A helical minibinder on the surface of a cysteine hydrolase family protein

The binder covers a patch of a cysteine hydrolase family protein where short helical stretches meet several loops. Nonpolar side chains lie there among threonines, acidic groups and exposed backbone. The binder is a 66-residue miniprotein that presents its first and third helices to this surface. All structures and changes in binding described here are predictions, and none has been measured.

Target sequence: MPPTAALLVIDMQNTTVALAHRAAETVAAIAGLSERARAAGVPVVTVRQQDAGMVPGTEGWRVVPELAPREGEPVVDKTTPDSFLGTGLDETLRALGVSEVIVTGFATEVCVDTTARQALSRGYDLVVVADGHTTSVRTGAETDGLVPADHSIAHCNTVYRIMGWPGRRIRVRAAADVDFAAP

Starting binder: NQEARAKKAYEIAKKVAKKAKEYYKKKGIKELTLKQAVEFAKKYLKENGKSGRIFRIVRYALKFLL

Co-folded model of the target and the binder:
Amino acid sequence: MPPTAALLVIDMQNTTVALAHRAAETVAAIAGLSERARAAGVPVVTVRQQDAGMVPGTEGWRVVPELAPREGEPVVDKTTPDSFLGTGLDETLRALGVSEVIVTGFATEVCVDTTARQALSRGYDLVVVADGHTTSVRTGAETDGLVPADHSIAHCNTVYRIMGWPGRRIRVRAAADVDFAAP
Amino acid sequence: NQEARAKKAYEIAKKVAKKAKEYYKKKGIKELTLKQAVEFAKKYLKENGKSGRIFRIVRYALKFLL
């Protein structure tokens, strides 16, 4: 039996996407994947960050129009990098019979990475969508003590490709290569 | 294009962070907190004719600069 999957779309909000490296390409990859997930009956779960910079109800907090959740799709609000901590995400996924999470969103090395590792610890298999996550643009990154955006994305993808986790399956796939079983 | 606009907002945030550090250093504060940087950014951008929309993006970018 193929595993029951859910697609997580993490923190793709007007403010975060406005700062994102390769925003258009990343949004397009996630949007195409979401449409394929919906066509296959795979739940699409939208995760939204709330904090002082993204206050609920403001334009900056809203999910970008291209990725707006559809009526009836689960939406999870969080205040930490961990989409599970203090939220209903685990309960929602369990109620849907989910055993594998497919992660996309912003930011690669922060909320996406934190959520992915927590999913593994909580017993889910993992798919990281290699071109479905990104981080902030940064000019002069080395001078600012930051890893260049492309390097951070590639590094995190590499970590998941080589990571061993007994009792879990971890896959890294381009959005186009994610395969959904028919419902 | 959108990436060019994101890079411009990031560069504004860098300038604001630098000026905020200079301002608070003169007041004897050696480590700038995010709250202090955001407060400085709000005043600086308003005084330089920037809209609330750019402030919201700059506020978020400051998280990566501090």

Each variant is made from the best design so far and compared with it. Substitutions are always in the binder.

The first variant changes Glu11 to Tyr and Phe64 to Tyr. Glu11, in the first helix, hydrogen-bonds to target Thr139, while Phe64, in the third, rests against target Leu19, Phe106 and Ser136. In silico, the pair lowers affinity, and it is set aside. Tyr11 finds no lasting partner, binder Lys7 and Lys14 also let go of Thr139, and Tyr64 keeps only Ser136. A hydroxyl may suit the nonpolar site poorly, but the weakened hold on the loop could matter as much.

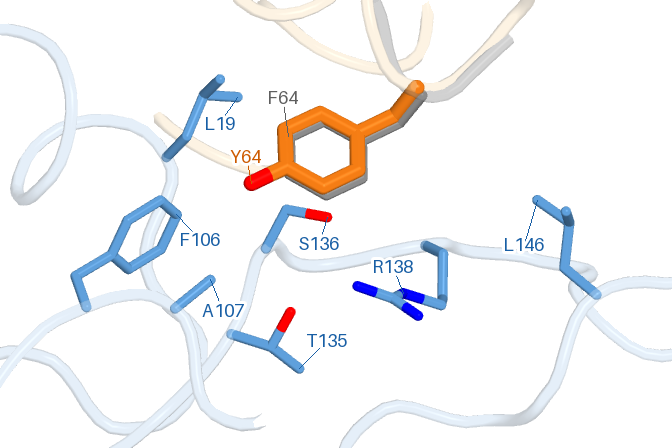
Phe64 to Tyr near target Leu19, Phe106 and Ser136, with the old side chain gray, the new one orange and target residues blue. The close-ups each come from a single predicted structure, whose polar contacts are dashed; only those that persist from model to model count as bonds in the text.

Next come Gln2 to Asn and Glu11 to Gln. Gln2, at the start of the first helix, grazes target Val17, Ala18 and Ala23, and Glu11 bonds to target Thr139. This variant is predicted to bind worse and is dropped. Gln11 preserves the hydrogen bond, whereas Asn2 loses touch with the target. The shorter amide may lack the reach, although the lost charge at position 11 could contribute.

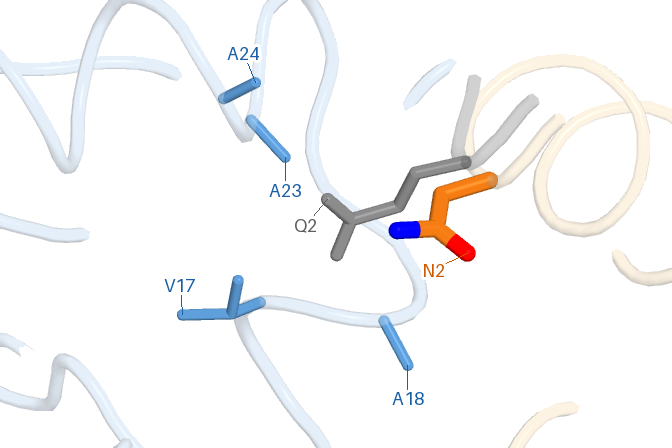
Gln2 to Asn beside target Val17, Ala18 and Ala23.

Another variant combines Lys25 to Arg with Phe64 to Trp. Lys25 has no regular contact with the target, and Phe64 meets target Leu19, Phe106 and Ser136. Compared with the starting design, this binder shows a predicted gain in affinity, and both substitutions are carried forward. Arg25 stays off the interface, while Trp64 reaches target Ala107, Glu109, Val110, Ser136 and Arg138. The larger ring may fill the space between the loops more fully, though its effect is not separated from that of Arg25.

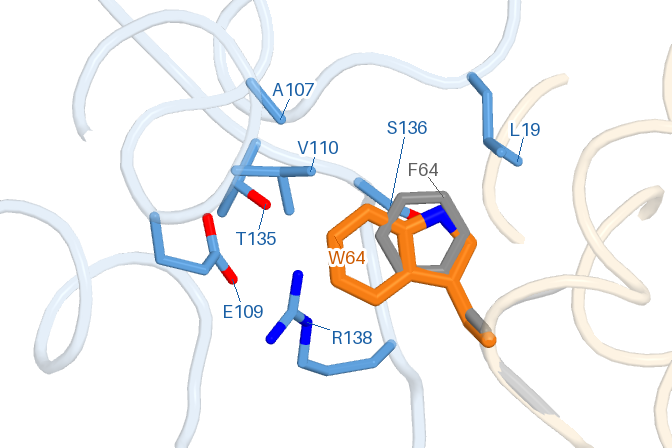
Phe64 to Trp among target Ala107, Glu109, Val110, Ser136 and Arg138.

Gln2 to Arg is then paired with Ala61 to Val. In the current model, Gln2 hydrogen-bonds to the backbone of target Val17 and Ala18, and Ala61, in the third helix, touches target Leu19. The prediction is sharply reduced binding, so neither is kept. Arg2 gives up the backbone bonds and forms a salt bridge with target Glu66. Val61 still meets Leu19, but its branched side chain may crowd a close fit. Binder Lys14 also loses its bond to the backbone of target Thr139.

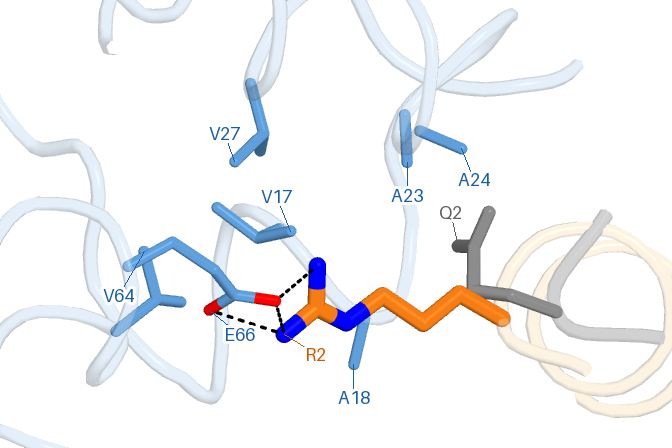
Gln2 to Arg near target Val17, Ala23 and Glu66.

The following variant changes Glu3 to Trp and Lys63 to His. Glu3 hydrogen-bonds to target His21 and the backbone of target Arg22, and Lys63 forms a salt bridge with target Asp51. Against the best design so far, the result is predicted to be a far poorer binder, and it is discarded. It cannot be placed reliably on the target, so its contacts are unknown. Tryptophan cannot accept hydrogen bonds as a carboxylate does, and histidine is shorter than lysine and mostly neutral, so either loss could be responsible.

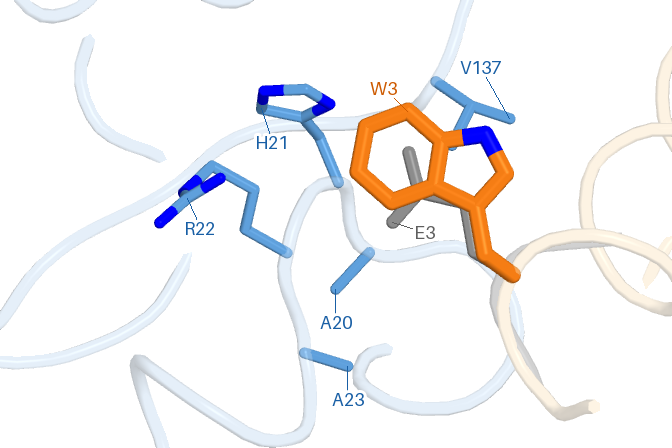
Glu3 to Trp near target His21 and Arg22, with the variant laid onto the earlier design's pose.

Ala6 to Val comes with Arg59 to Asn. Ala6 sits against target Leu19 and Val137, while Arg59 lies along target Ala52 and Gly53 and bonds to the Ala52 backbone. In silico, affinity falls steeply, and the pair is rejected. The binding geometry is again uncertain. Valine may be too bulky for the space at position 6, and asparagine may be too short to replace the arginine.

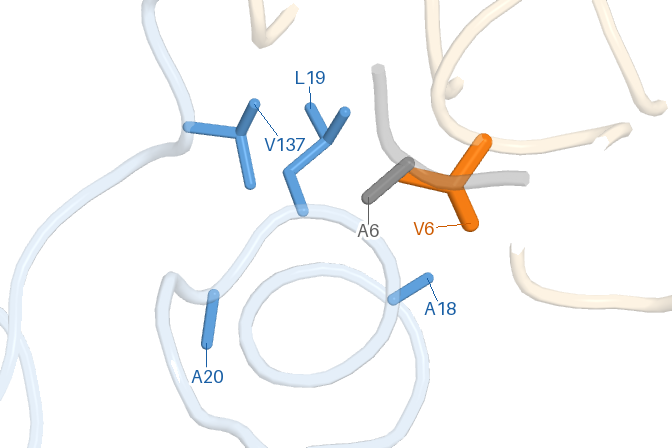
Ala6 to Val beside target Leu19 and Val137.

In the third helix, Ile57 to Thr joins Tyr60 to Leu. Ile57 touches target Ala18, and Tyr60 covers target Thr15, Thr16 and Met54. This variant is predicted to bind better and becomes the best design so far. Thr57 meets both Ala18 and Leu19 of the target. Leu60 keeps the threonines and exchanges Met54 for Leu19 and Phe106, which binder Trp64 now also touches. Binder Tyr10 gains a hydrogen bond to target Asp144. A tighter nonpolar cluster is a plausible cause, with credit belonging to the pair.

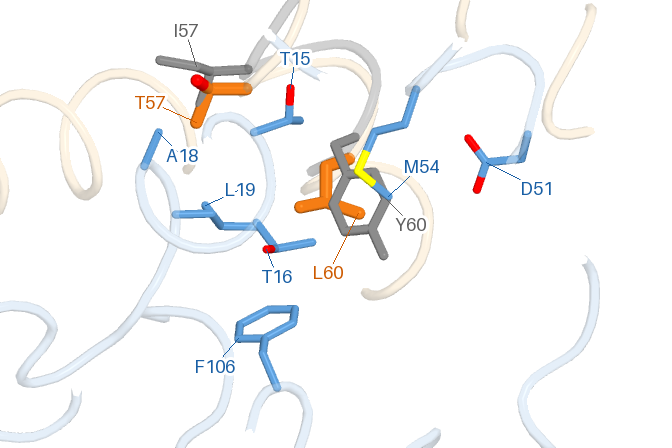
Tyr60 to Leu and Ile57 to Thr near target Thr15, Thr16, Ala18, Leu19, Met54 and Phe106.

The next pair is Ala6 to Lys and Trp64 to Glu. Ala6 adjoins target Leu19 and Val137. Trp64 now contacts target Leu19, Phe106, Ala107, Ser136 and Leu146 and hydrogen-bonds to Glu109. Compared with the best design so far, this binder shows a large predicted loss of affinity and is abandoned. No dependable arrangement of the complex emerges. Both substitutions put charge into largely nonpolar surroundings, and Glu64 might also repel target Glu109.

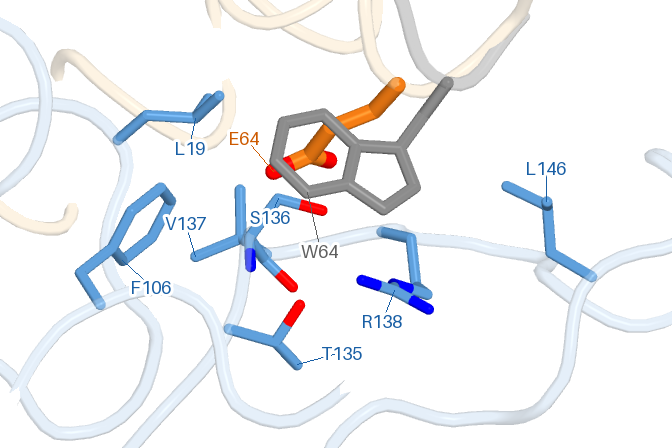
Trp64 to Glu near target Leu19, Phe106, Ser136 and Leu146, with the variant laid onto the earlier design's pose.

Arg56 to Tyr is tested with Leu60 to Gln. Arg56, in the third helix, lies against target Gly60, and Leu60 touches target Thr15, Thr16, Leu19 and Phe106. The predicted effect is reduced binding, and the variant is not kept. Both new residues contact only Thr15, and binder Trp64 loses Phe106. A polar amide probably supports the nonpolar cluster less well than leucine, though Tyr56 may share the blame.

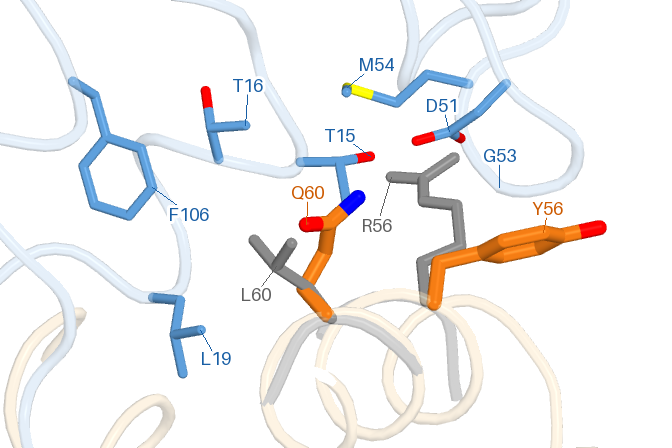
Leu60 to Gln and Arg56 to Tyr near target Thr15, Thr16, Leu19 and Phe106.

Tyr10 to Trp is combined with Ile54 to Met. Tyr10, in the first helix, lies along target Val137, Arg138 and Thr139 and bonds to Asp144, while Ile54 stays clear of the target. Against the best design so far, the pair is predicted to make a better binder, and both are adopted. Trp10 retains Val137 and Arg138 and adds Leu146, giving up Thr139 and the Asp144 bond. Its broader nonpolar face may outweigh those losses. Binder Met54 remains off the interface but could act through the fold.

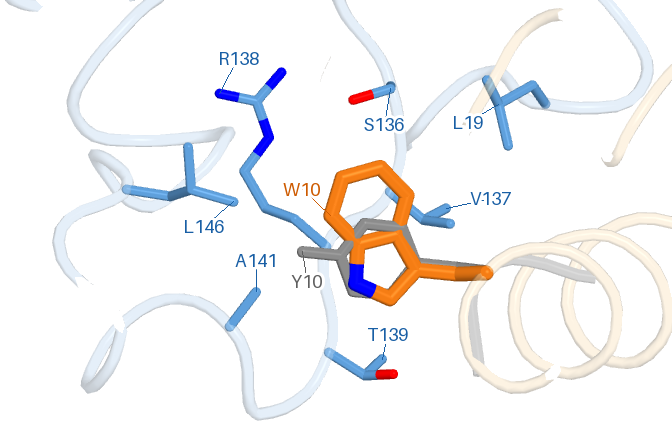
Tyr10 to Trp beside target Val137, Arg138, Thr139 and Leu146.

The next variant changes Ile29 to Val and Arg56 to Met. Ile29 sits in a binder loop without lasting target contact, while Arg56 now hydrogen-bonds to target Thr15 and touches target Gly60. In silico, affinity is essentially unaltered, and the best design so far stands. Val29 has no target partner, and Met56 shifts to target Gly53. The arginine's hydrogen bond appears replaceable.

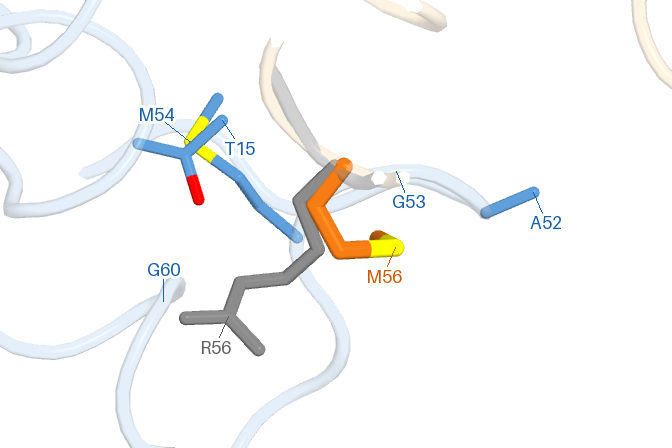
Arg56 to Met near target Thr15, Gly53 and Gly60.

Arg56 to Met is also tried with Asn48 to Lys. Arg56 has the same partners, and Asn48, in the second helix, has none on the target. This variant is expected to bind about equally well and is not adopted. Lys48 makes no contact, and Met56 again settles by target Gly53, further suggesting that position 56 needs no charge.

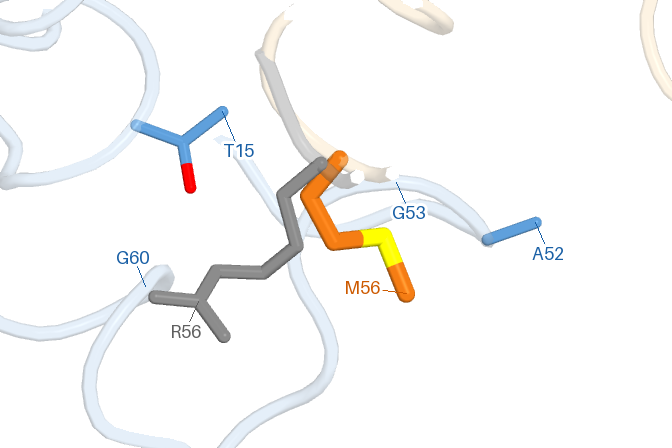
Arg56 to Met beside target Thr15, Ala52, Gly53 and Gly60.

Leu60 to Ile and Ala61 to Gly alter neighboring residues. Both touch target Leu19, and Leu60 also meets target Thr15, Thr16 and Phe106. Compared with the best design so far, this binder shows a large predicted loss of affinity and is discarded. Ile60 loses Thr16 and Phe106, and Gly61 only brushes Leu19. Branching nearer the backbone may spoil the fit at position 60, while glycine removes a methyl group and tends to loosen helices.

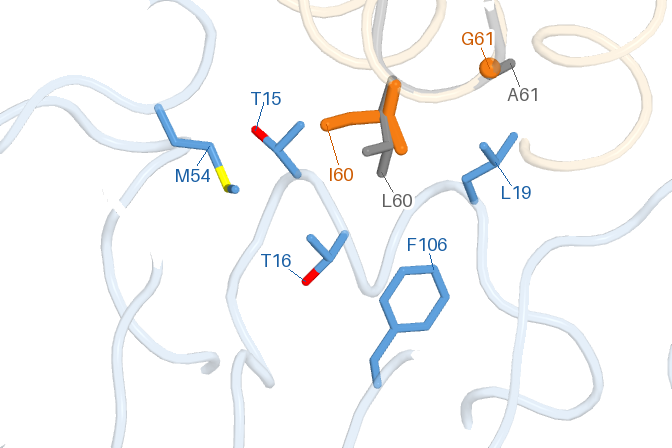
Leu60 to Ile and Ala61 to Gly near target Thr15, Thr16, Leu19 and Phe106.

Arg5 to Glu is paired with Asn48 to Lys. Neither original residue holds a contact with the target. The prediction is no appreciable effect on binding, and neither is retained. The replacements also stay clear of the target, which probably explains why even a charge reversal is tolerated.

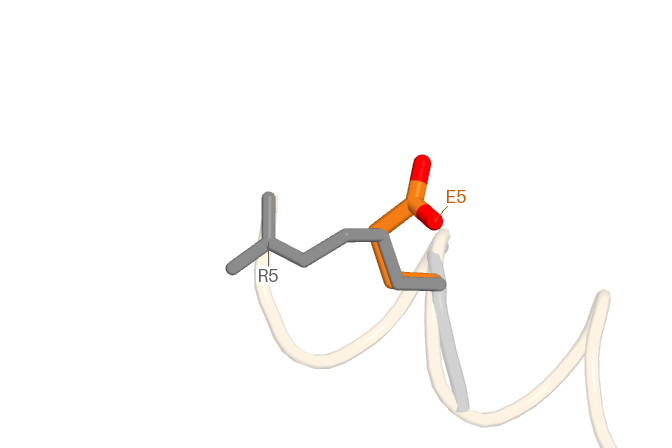
Arg5 to Glu, with no target residue close enough to be drawn.

Arg56 to Trp comes with Leu60 to Tyr. Arg56 meets target Thr15 and Gly60, and Leu60 meets target Thr15, Thr16, Leu19 and Phe106. Against the best design so far, the result is predicted to be a far poorer binder and is rejected. Trp56 spreads over target Asn14, Thr15, Glu59 and Gly60. Tyr60 returns to target Met54, leaving Leu19 and Phe106. The added surface at position 56 apparently cannot compensate, or may itself be a burden.

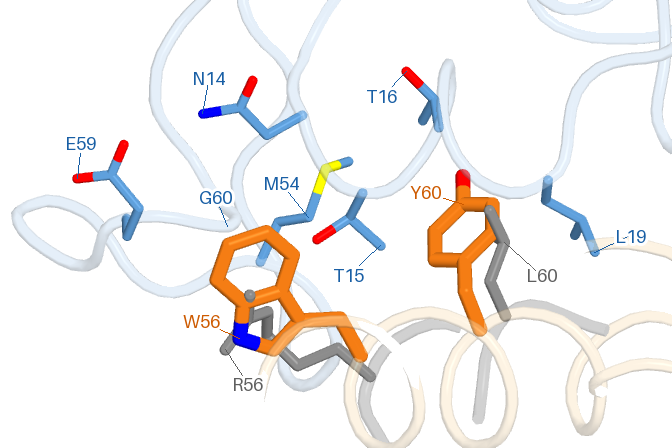
Leu60 to Tyr and Arg56 to Trp near target Asn14, Thr15, Thr16, Met54, Glu59 and Gly60.

In the first helix, Ala6 to Ile joins Trp10 to Gln. Both original residues touch target Val137, with Ala6 also against Leu19 and Trp10 against Arg138 and Leu146. In silico, affinity drops sharply, and the pair is set aside. The model offers no trustworthy placement. Added bulk at position 6 and loss of the ring at position 10 are both plausible causes.

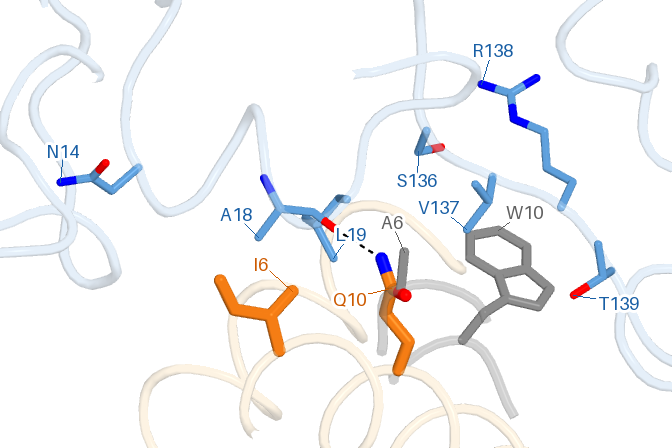
Trp10 to Gln and Ala6 to Ile near target Leu19, Val137 and Arg138.

Glu11 to Gln is combined with Trp64 to Phe. Glu11 bonds to target Thr139, while Trp64 contacts target Leu19, Phe106, Ala107 and Ser136 and bonds to Glu109. This variant is predicted to bind about equally well, so the best design so far is retained. Gln11 only skims Thr139, and Phe64 keeps every partner except Glu109. Neither hydrogen bond seems essential here, and the earlier predicted gain with Trp64 may have depended on its surroundings.

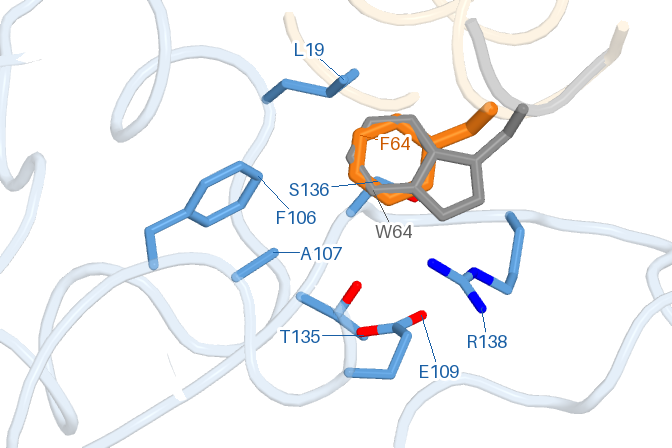
Trp64 to Phe among target Leu19, Phe106, Ala107, Glu109 and Ser136.

The best design overall carries Tyr10 to Trp, Lys25 to Arg, Ile54 to Met, Ile57 to Thr, Tyr60 to Leu and Phe64 to Trp. It is predicted to bind far better than the starting design, with a confidently modelled interface.

Final binder: NQEARAKKAWEIAKKVAKKAKEYYRKKGIKELTLKQAVEFAKKYLKENGKSGRMFRTVRLALKWLL

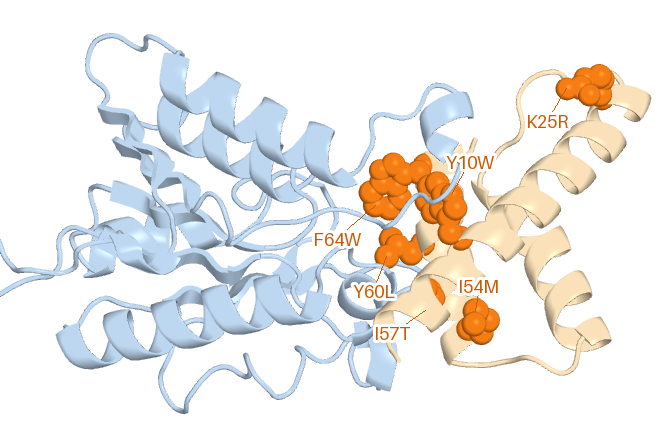
The final complex, with the target pale blue, the binder pale orange and side chains that differ from the start as orange spheres.

On this target, the predictions favor a close nonpolar fit around Leu19 and Phe106 and along the loop bearing Val137. They favor leucine at binder position 60, with threonine at 57, tryptophan or phenylalanine at 64, and tryptophan at 10. Alanine is preferred at positions 6 and 61, both against target Leu19. Every variant that replaces either alanine is predicted to bind far worse, though each also carries a second substitution.

Around this core, the favored design keeps binder Gln2 against the target backbone near Ala18, Glu11 by target Thr139, and Arg59 along target Ala52. Binder Lys14 and Lys63 form salt bridges with target Asp144 and Asp51, respectively. Binder positions 5, 29 and 48 tolerate the changes tried, and 56 accepts methionine. The predictions argue against bulk at 6 and 61, glycine at 61, tyrosine, glutamine or isoleucine at 60, and polar or charged groups in place of the nonpolar rings at 10 and 64.